Designing a minibinder against a nematode deaminase domain

The target, a CMP/dCMP-type deaminase domain-containing protein from Rhabditida: MTPSVDDKSLPPNHKELMAEAVAEACRGVECGDGGPFGAVIVDNKGNVVAKGHNMVLVTKDPTMHAEMTAIRNACKALGKFDLSGHTLYTSCYPCPMCMGASLWARFDAIYYGATAQQVRLDDIII

The starting minibinder, 83 residues long: QVSNILEQAFGFDDEEYSERLEEIWEDYLESDDDSDEAADEMGDAVVDLAKEQKGDELSEEDLRNIKILYKHLGLWEKAGYPQ

In silico complex, binder last:
């Protein structure tokens, strides 16, 4: 189940949450952890419960995308594997792996800032 | 598709601005210059565009993050790394 964007249902701090995902992306590249990709996970009140950035370079693990890192961090912090009632903000459109992980996490919604250069694939309707 | 980092995070919603951003990005990608300097110049061009559209509405931190983000998107893309 992939949530869709509806401006009538946007959280009151929607812009600030996306900017925080961008800031997390910047922190990750500045420290050399990975590429310029960041994500934040918020509860149904708009509170950030976890953040993550791409860690592919530092971990030598091609699956350590921002979304994966944020999901793992949120589940660890909350002590559970179900993130229903939560929303994912990510700086770039999730790849197939991260979209699958997001579906398994059961987010209520996913918001993204941009499509990557593989945006040639953004013709695929989710 | 209206997902644009600057639009979603910083409130840019001008269609002319979006077209100019796409031109900066496409010009960078079409060049065969994969140097740090080329990506840095592209990042500066994006920052200049953001200042032109929003002027004083953007904080120094916003401008810094915009440059870092676009410069490194360029470097990541030319390195051939997956998203």
């Amino acid at each position: 189940m992939t949530p869709s964007v509806d401006d009538k249902s946007l959280p009151p701090n929607h812009k600030e949450l996306m900017a925080e995902a961008v800031a997390e992306a910047c922190r990750g590249v500045e420290c050399g952890d990975g590429g310029p990709f960041g994500a934040v996970i918020v509860d149904n009140k708009g509170n950030v419960v976890a953040k993550g950035h791409n860690m592919v370079l530092v971990t030598k693990d091609p699956t350590m995308h921002a979304e994966m890192t944020a999901i793992r961090n949120a589940c660890k912090a909350l002590g559970k594997f179900d993130l229903s009632g939560h929303t994912l903000y990510t700086s770039c459109y999730p790849c197939p792996m991260c979209m699958g992980a997001s579906l398994w996490a059961r987010f209520d919604a996913i918001y993204y800032g941009a499509t990557a250069q593989q945006v040639r694939l953004d013709d695929i309707i989710i | 598709q209206v997902s644009n980092i600057l639009e979603q995070a910083f409130g840019f919603d001008d269609e002319e601005y979006s077209e100019r951003l796409e031109e900066i990005w496409e010009d960078y990608l079409e060049s065969d210059d994969d140097s740090d300097e080329a990506a840095d110049e592209m990042g500066d061009a994006v920052v200049d565009l953001a200042k032109e559209q929003k002027g004083d509405e953007l904080s120094e931190e916003d401008l810094r993050n915009i440059k870092i983000l676009y410069k490194h998107l360029g470097l990541w893309e030319k390195a051939g790394y997956p998203q």

The site spans a target helix running through M18, V22, C26 and E30, the G34–F37 loop, and loops around Y93 and G113. The binder meets it with helices 1 and 4 and its C-terminal residue. All structures and effects on binding here are a model's predictions, plausible guesses that have not been measured.

1. What does L73N/Q83N do, when L73 rests on target P36 and F37, and Q83 touches F37 and hydrogen-bonds to the Y93 backbone? The design underperforms in silico and is dropped. N73 keeps only P36, while N83 trades its contacts for a backbone hydrogen bond to target H65. Losing cover over the aromatic F37 may be the cost.

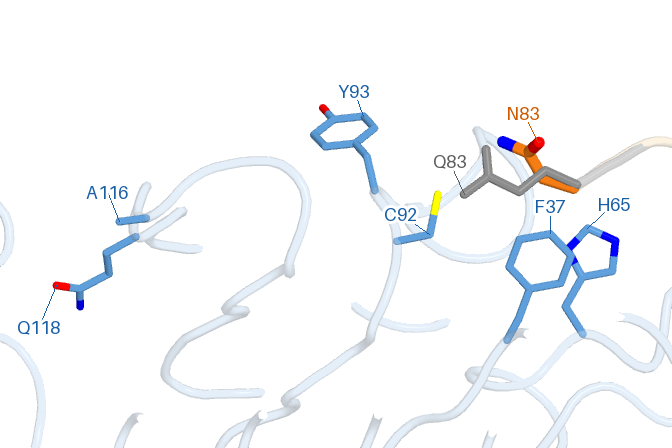
Q83N near target F37, H65 and Y93, with the old side chain gray, the new one orange and target residues blue. Dashes in these pictures mark polar contacts in a single prediction; the text goes by what most predictions agree on, which may be fewer bonds.

2. How does N4E/Q83F fare, with N4 grazing target G113 and Q83 meeting F37 and Y93? The modelled interaction is essentially unchanged, so the starting design stays. E4 hydrogen-bonds to target T115, while F83 lies against H65 and bonds to N54 through the backbone. Gains and losses may cancel.

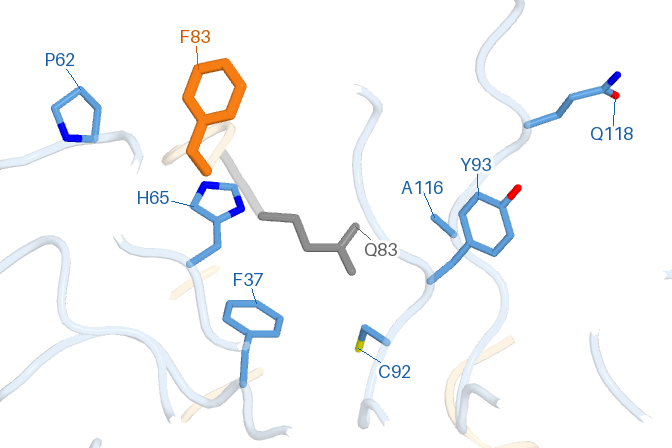
Q83F near target F37, H65 and Y93.

3. What comes of Q1S/Y17I, at two positions without steady target contact? The pair outperforms the start in silico and is carried forward. S1 brushes target A114, I17 makes no lasting contact, and binder N4 gains a hydrogen bond to the target's G113 backbone. A smaller first residue may help helix 1 settle, though neither substitution is tested alone.

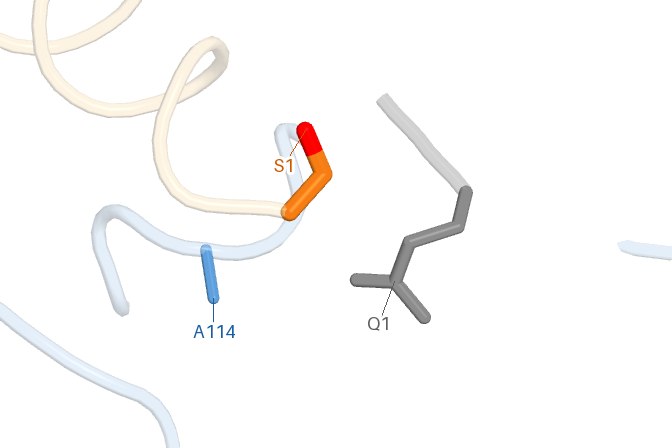
Q1S beside target A114, with the old binder laid onto the new pose.

4. What about S1F/H72V, where S1 skims target A114 and H72 lies against V29 and P36? The modelled interaction gets much weaker, and both are discarded. F1 reaches target C92, and V72 keeps the histidine's partners. The contacts explain little, though the ring may crowd the N-terminus or valine may fill its space poorly.

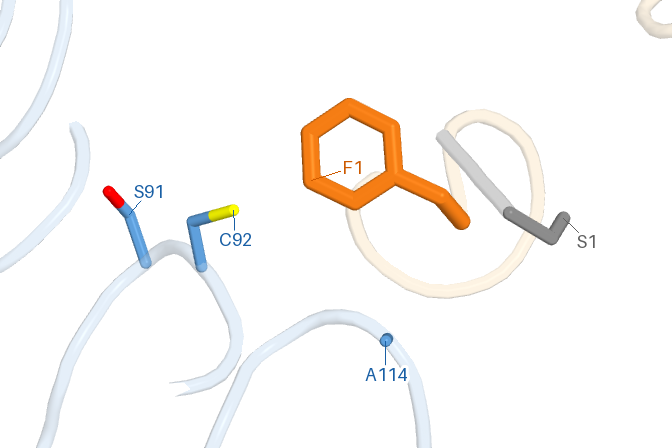
S1F near target S91, C92 and A114.

5. Round five brings I68F/Q83N: what happens when I68 sits against target C26 and E30, and Q83 meets F37, N54 and Y93? This design underperforms badly in silico and is set aside. F68 adds target V29, but the salt bridge from binder R64 to target E30 disappears, and N83 loses Y93. The bulky ring may disturb the neighboring charge pair, and the shorter amide may share the blame.

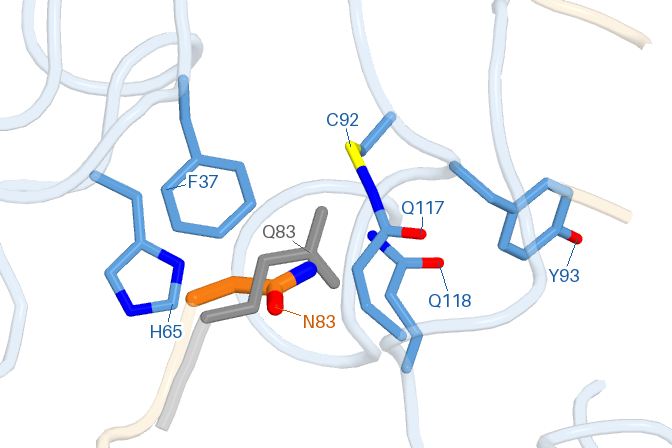
Q83N near target F37, H65 and Y93.

6. What follows from N4D/A9M, given that N4 touches target T115 and bonds to G113, while A9 nestles against M18 and A19? A far weaker modelled interaction rules the pair out. The binder shifts, D4 loses steady contact, and M9 moves to target V22, S91 and C92. Methionine probably needs too much room, and aspartate lacks the amide that can donate a hydrogen bond to a backbone carbonyl.

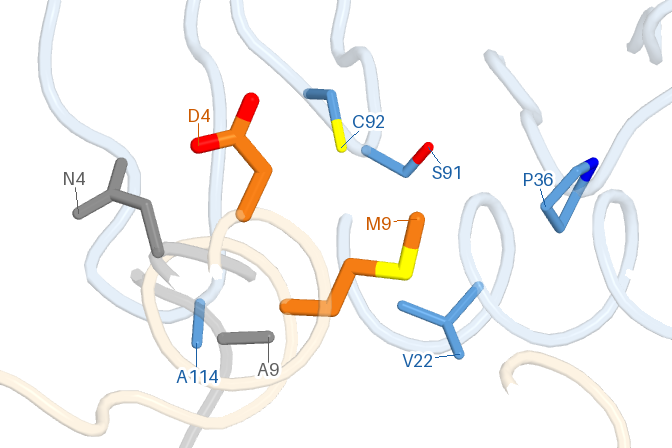
A9M and N4D near target V22, S91, C92 and A114, with the old binder laid onto the new pose.

7. How does R64H/L69Q compare, when R64 forms a salt bridge with target E30 and L69 touches V22 and P36? It performs about as well in silico as the best design so far, which stays. H64 hydrogen-bonds to E30, and Q69 keeps V22 while bonding to the P36 backbone. Both apparently offer workable alternatives to the old contacts.

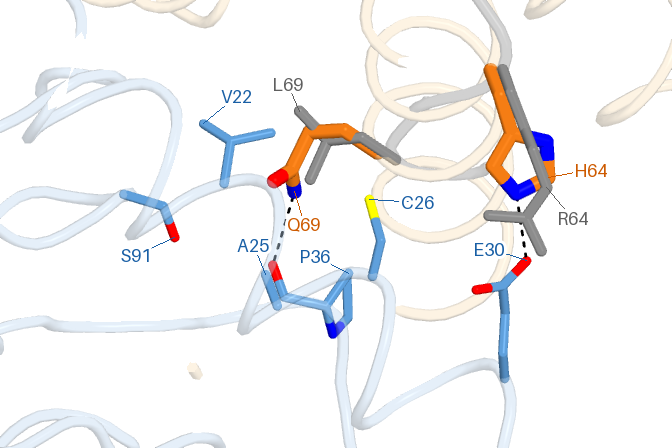
L69Q and R64H near target V22, C26, E30 and P36.

8. What does A9F do to the spot where alanine meets target M18 and A19? The modelled interaction weakens sharply, so alanine stays. F9 touches target M18, V22, S91 and G113, but binder N4 and I5 lose their hold on G113. The ring seems to wedge helix 1 away from that loop.

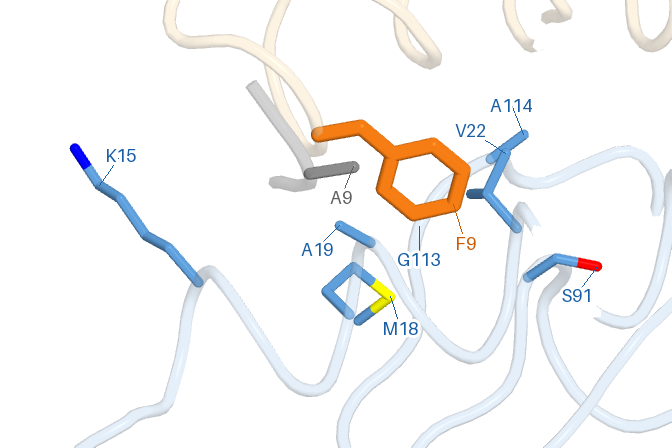
A9F among target M18, A19, V22, S91 and G113.

9. Does F12V matter, in a binder loop with no steady target contact? It outperforms the best design so far in silico and is kept. V12 also stays clear of the target, but binder F10 now reaches target V22. The benefit is presumably indirect, perhaps through how the end of helix 1 sits.

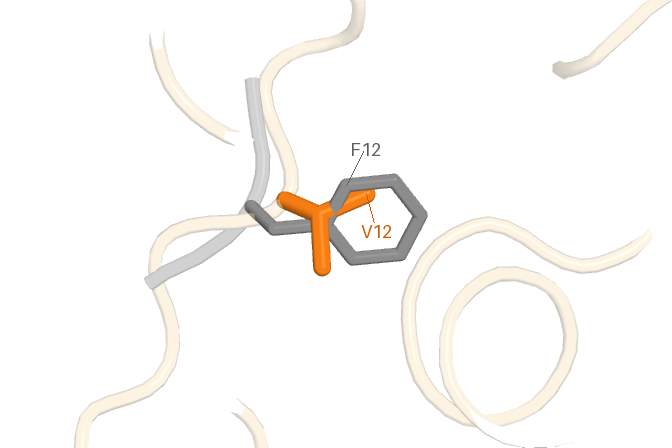
F12V, with no target residue close enough to be drawn.

10. What is the effect of S1I/I5T, where S1 and I5 make backbone hydrogen bonds to target A114 and G113, respectively? The modelled interaction gets weaker, and neither is retained. I1 touches target Q118, while T5 stays against G113 but bonds to A114 instead. Binder F10 also loses target A19. Giving up the original backbone pairing may loosen helix 1.

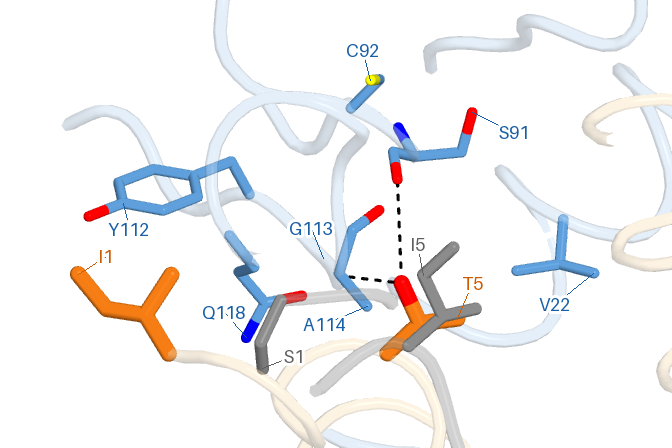
I5T and S1I near target G113, A114 and Q118.

11. And G11D/W76Q, with G11 just reaching target K15 and W76 spread across G34–F37 and L57? The design underperforms by a wide margin in silico and is abandoned. D11 forms a salt bridge with K15, but Q76 holds only F37, the binder moves, and helix 1 loses contacts. The new charge pair probably cannot make up for tryptophan's broad surface.

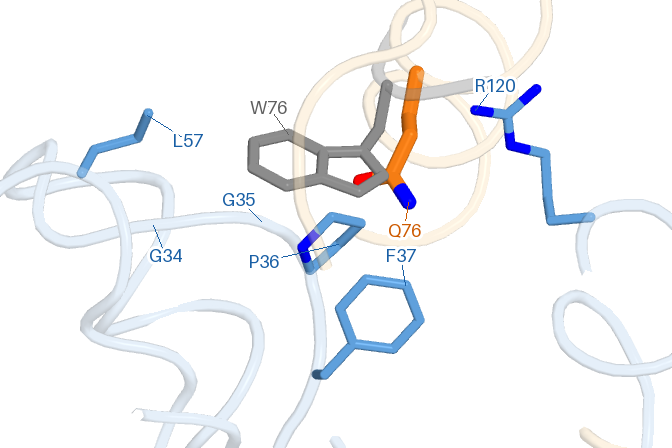
W76Q near target G34, G35, P36, F37 and L57.

12. Where does F10Y/K54L lead, when F10 touches target A19 and V22, and K54 in helix 3 has no steady target contact? The modelled interaction gets stronger, making this the best design so far. Y10 keeps only A19 and L54 remains off the interface, while target A114 exchanges binder N4 for I5. These small changes do not explain the gain or show which substitution supplies it.

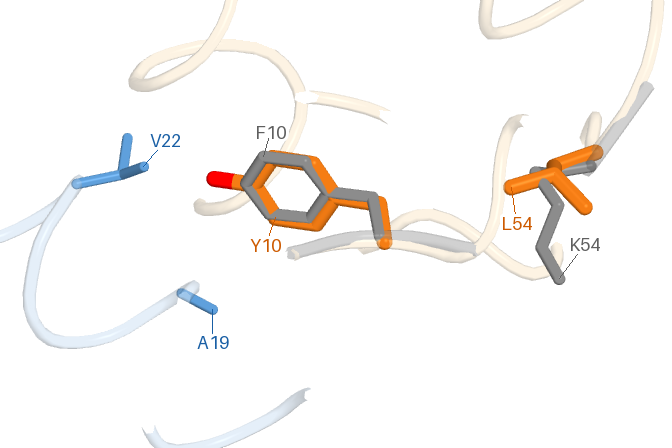
F10Y and K54L, with target A19 and V22.

13. What happens with N65D/H72R, given N65 against target C26 and H72 against V29 and P36? In silico it underperforms heavily, so both are rejected. D65 keeps C26, and R72 adds target G35 and a hydrogen bond to the G34 backbone. However, the binder repositions, and its N4 and I5 lose contacts with target G113. Arginine may fit poorly here, or the new acid may be repelled by target E30.

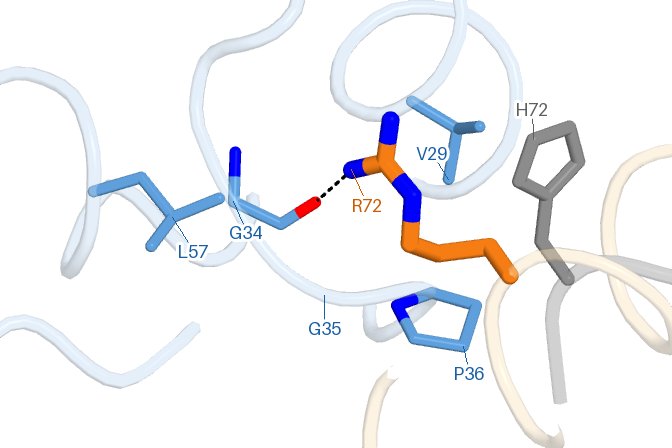
H72R near target V29, G34, G35 and P36.

14. How does A9M fare alone, replacing the alanine beside target M18 and A19? The modelled interaction gets far weaker, and the substitution is dropped. M9 keeps both partners and adds target V22, while binder Y10 loses A19. Together with rounds 6 and 8, this suggests a gap too tight for a large side chain.

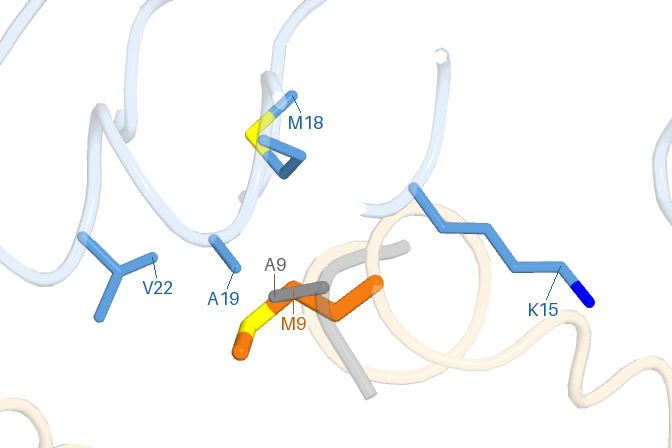
A9M near target K15, M18, A19 and V22.

15. What does L73F/Q83I bring, when L73 covers target P36 and F37, and Q83 touches F37 and hydrogen-bonds with N54, H65, Y93 and C95? It underperforms in silico and goes no further. F73 adds target C92, but I83 retains only F37, and binder L69 loses target P36. The missing hydrogen bonds or crowding by the new ring could be responsible.

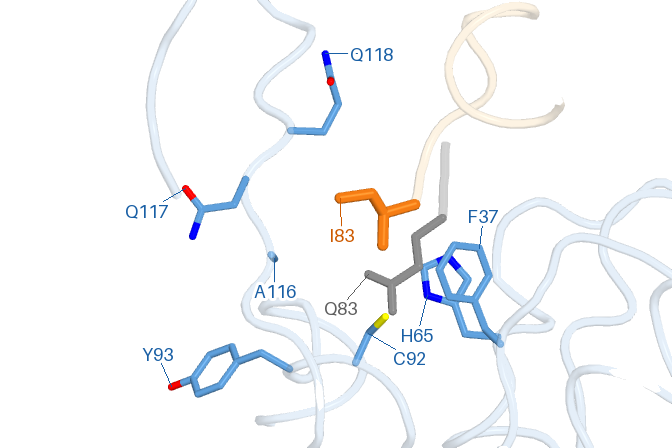
Q83I near target F37, H65 and Y93.

16. What results from G11R/I68V, with G11 at the edge of target K15 and I68 against C26 and E30? The modelled interaction weakens, leaving the best design so far in place. R11 puts its positive charge beside K15, and V68 keeps the same partners with less bulk. Binder Q8 loses target H14 and M18, and L69 loses P36. Repulsion and looser packing are both plausible causes.

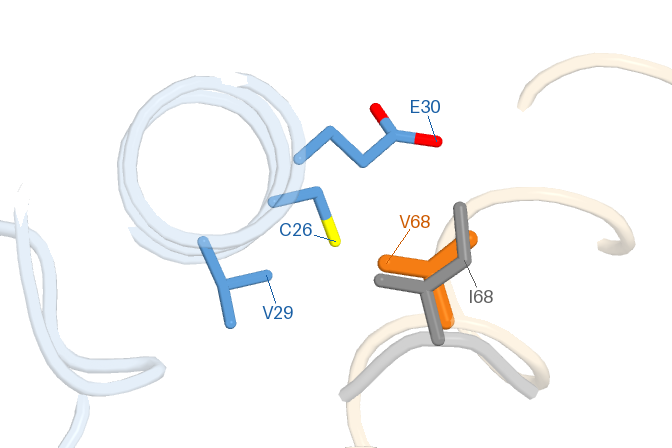
I68V near target C26, V29 and E30.

The overall best design comes from round 12 and carries Q1S/F10Y/F12V/Y17I/K54L. It far outperforms the start in silico, and its interface is predicted with confidence.

Its sequence: SVSNILEQAYGVDDEEISERLEEIWEDYLESDDDSDEAADEMGDAVVDLAKEQLGDELSEEDLRNIKILYKHLGLWEKAGYPQ

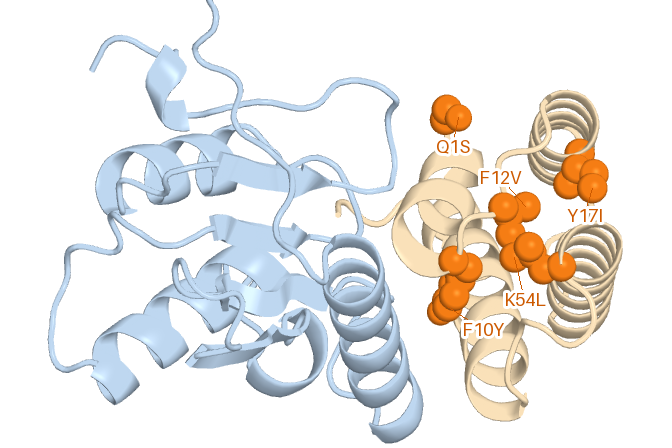
The final complex, with the target pale blue, the binder pale orange and side chains that differ from the start as orange spheres.

What does this target want from a binder? The predictions favor keeping the original interface side chains, with the gains arising at its edge or away from it. Helix 1 does best with a small serine at position 1, N4 and I5 against the target's G113 loop, Q8 meeting H14 and M18, and Y10 beside A19. The clearest preference is for a small residue at position 9, where phenylalanine and methionine each sharply weaken predicted binding on their own.

On helix 4, the predictions favor a hydrogen-bond donor at 64 for target E30, N65 against C26, medium-sized hydrophobic residues at 68 and 73, histidine at 72, and a broad tryptophan at 76 over the target's G34–F37 loop. Position 69 appears to accept leucine or glutamine. At 83, glutamine offers reach and hydrogen bonding, although phenylalanine is tolerated alongside N4E. These preferences are less certain because they rest on paired substitutions. The predictions argue against a positive charge beside target K15, and against added bulk that gains local contacts while pulling helix 1 off target G113.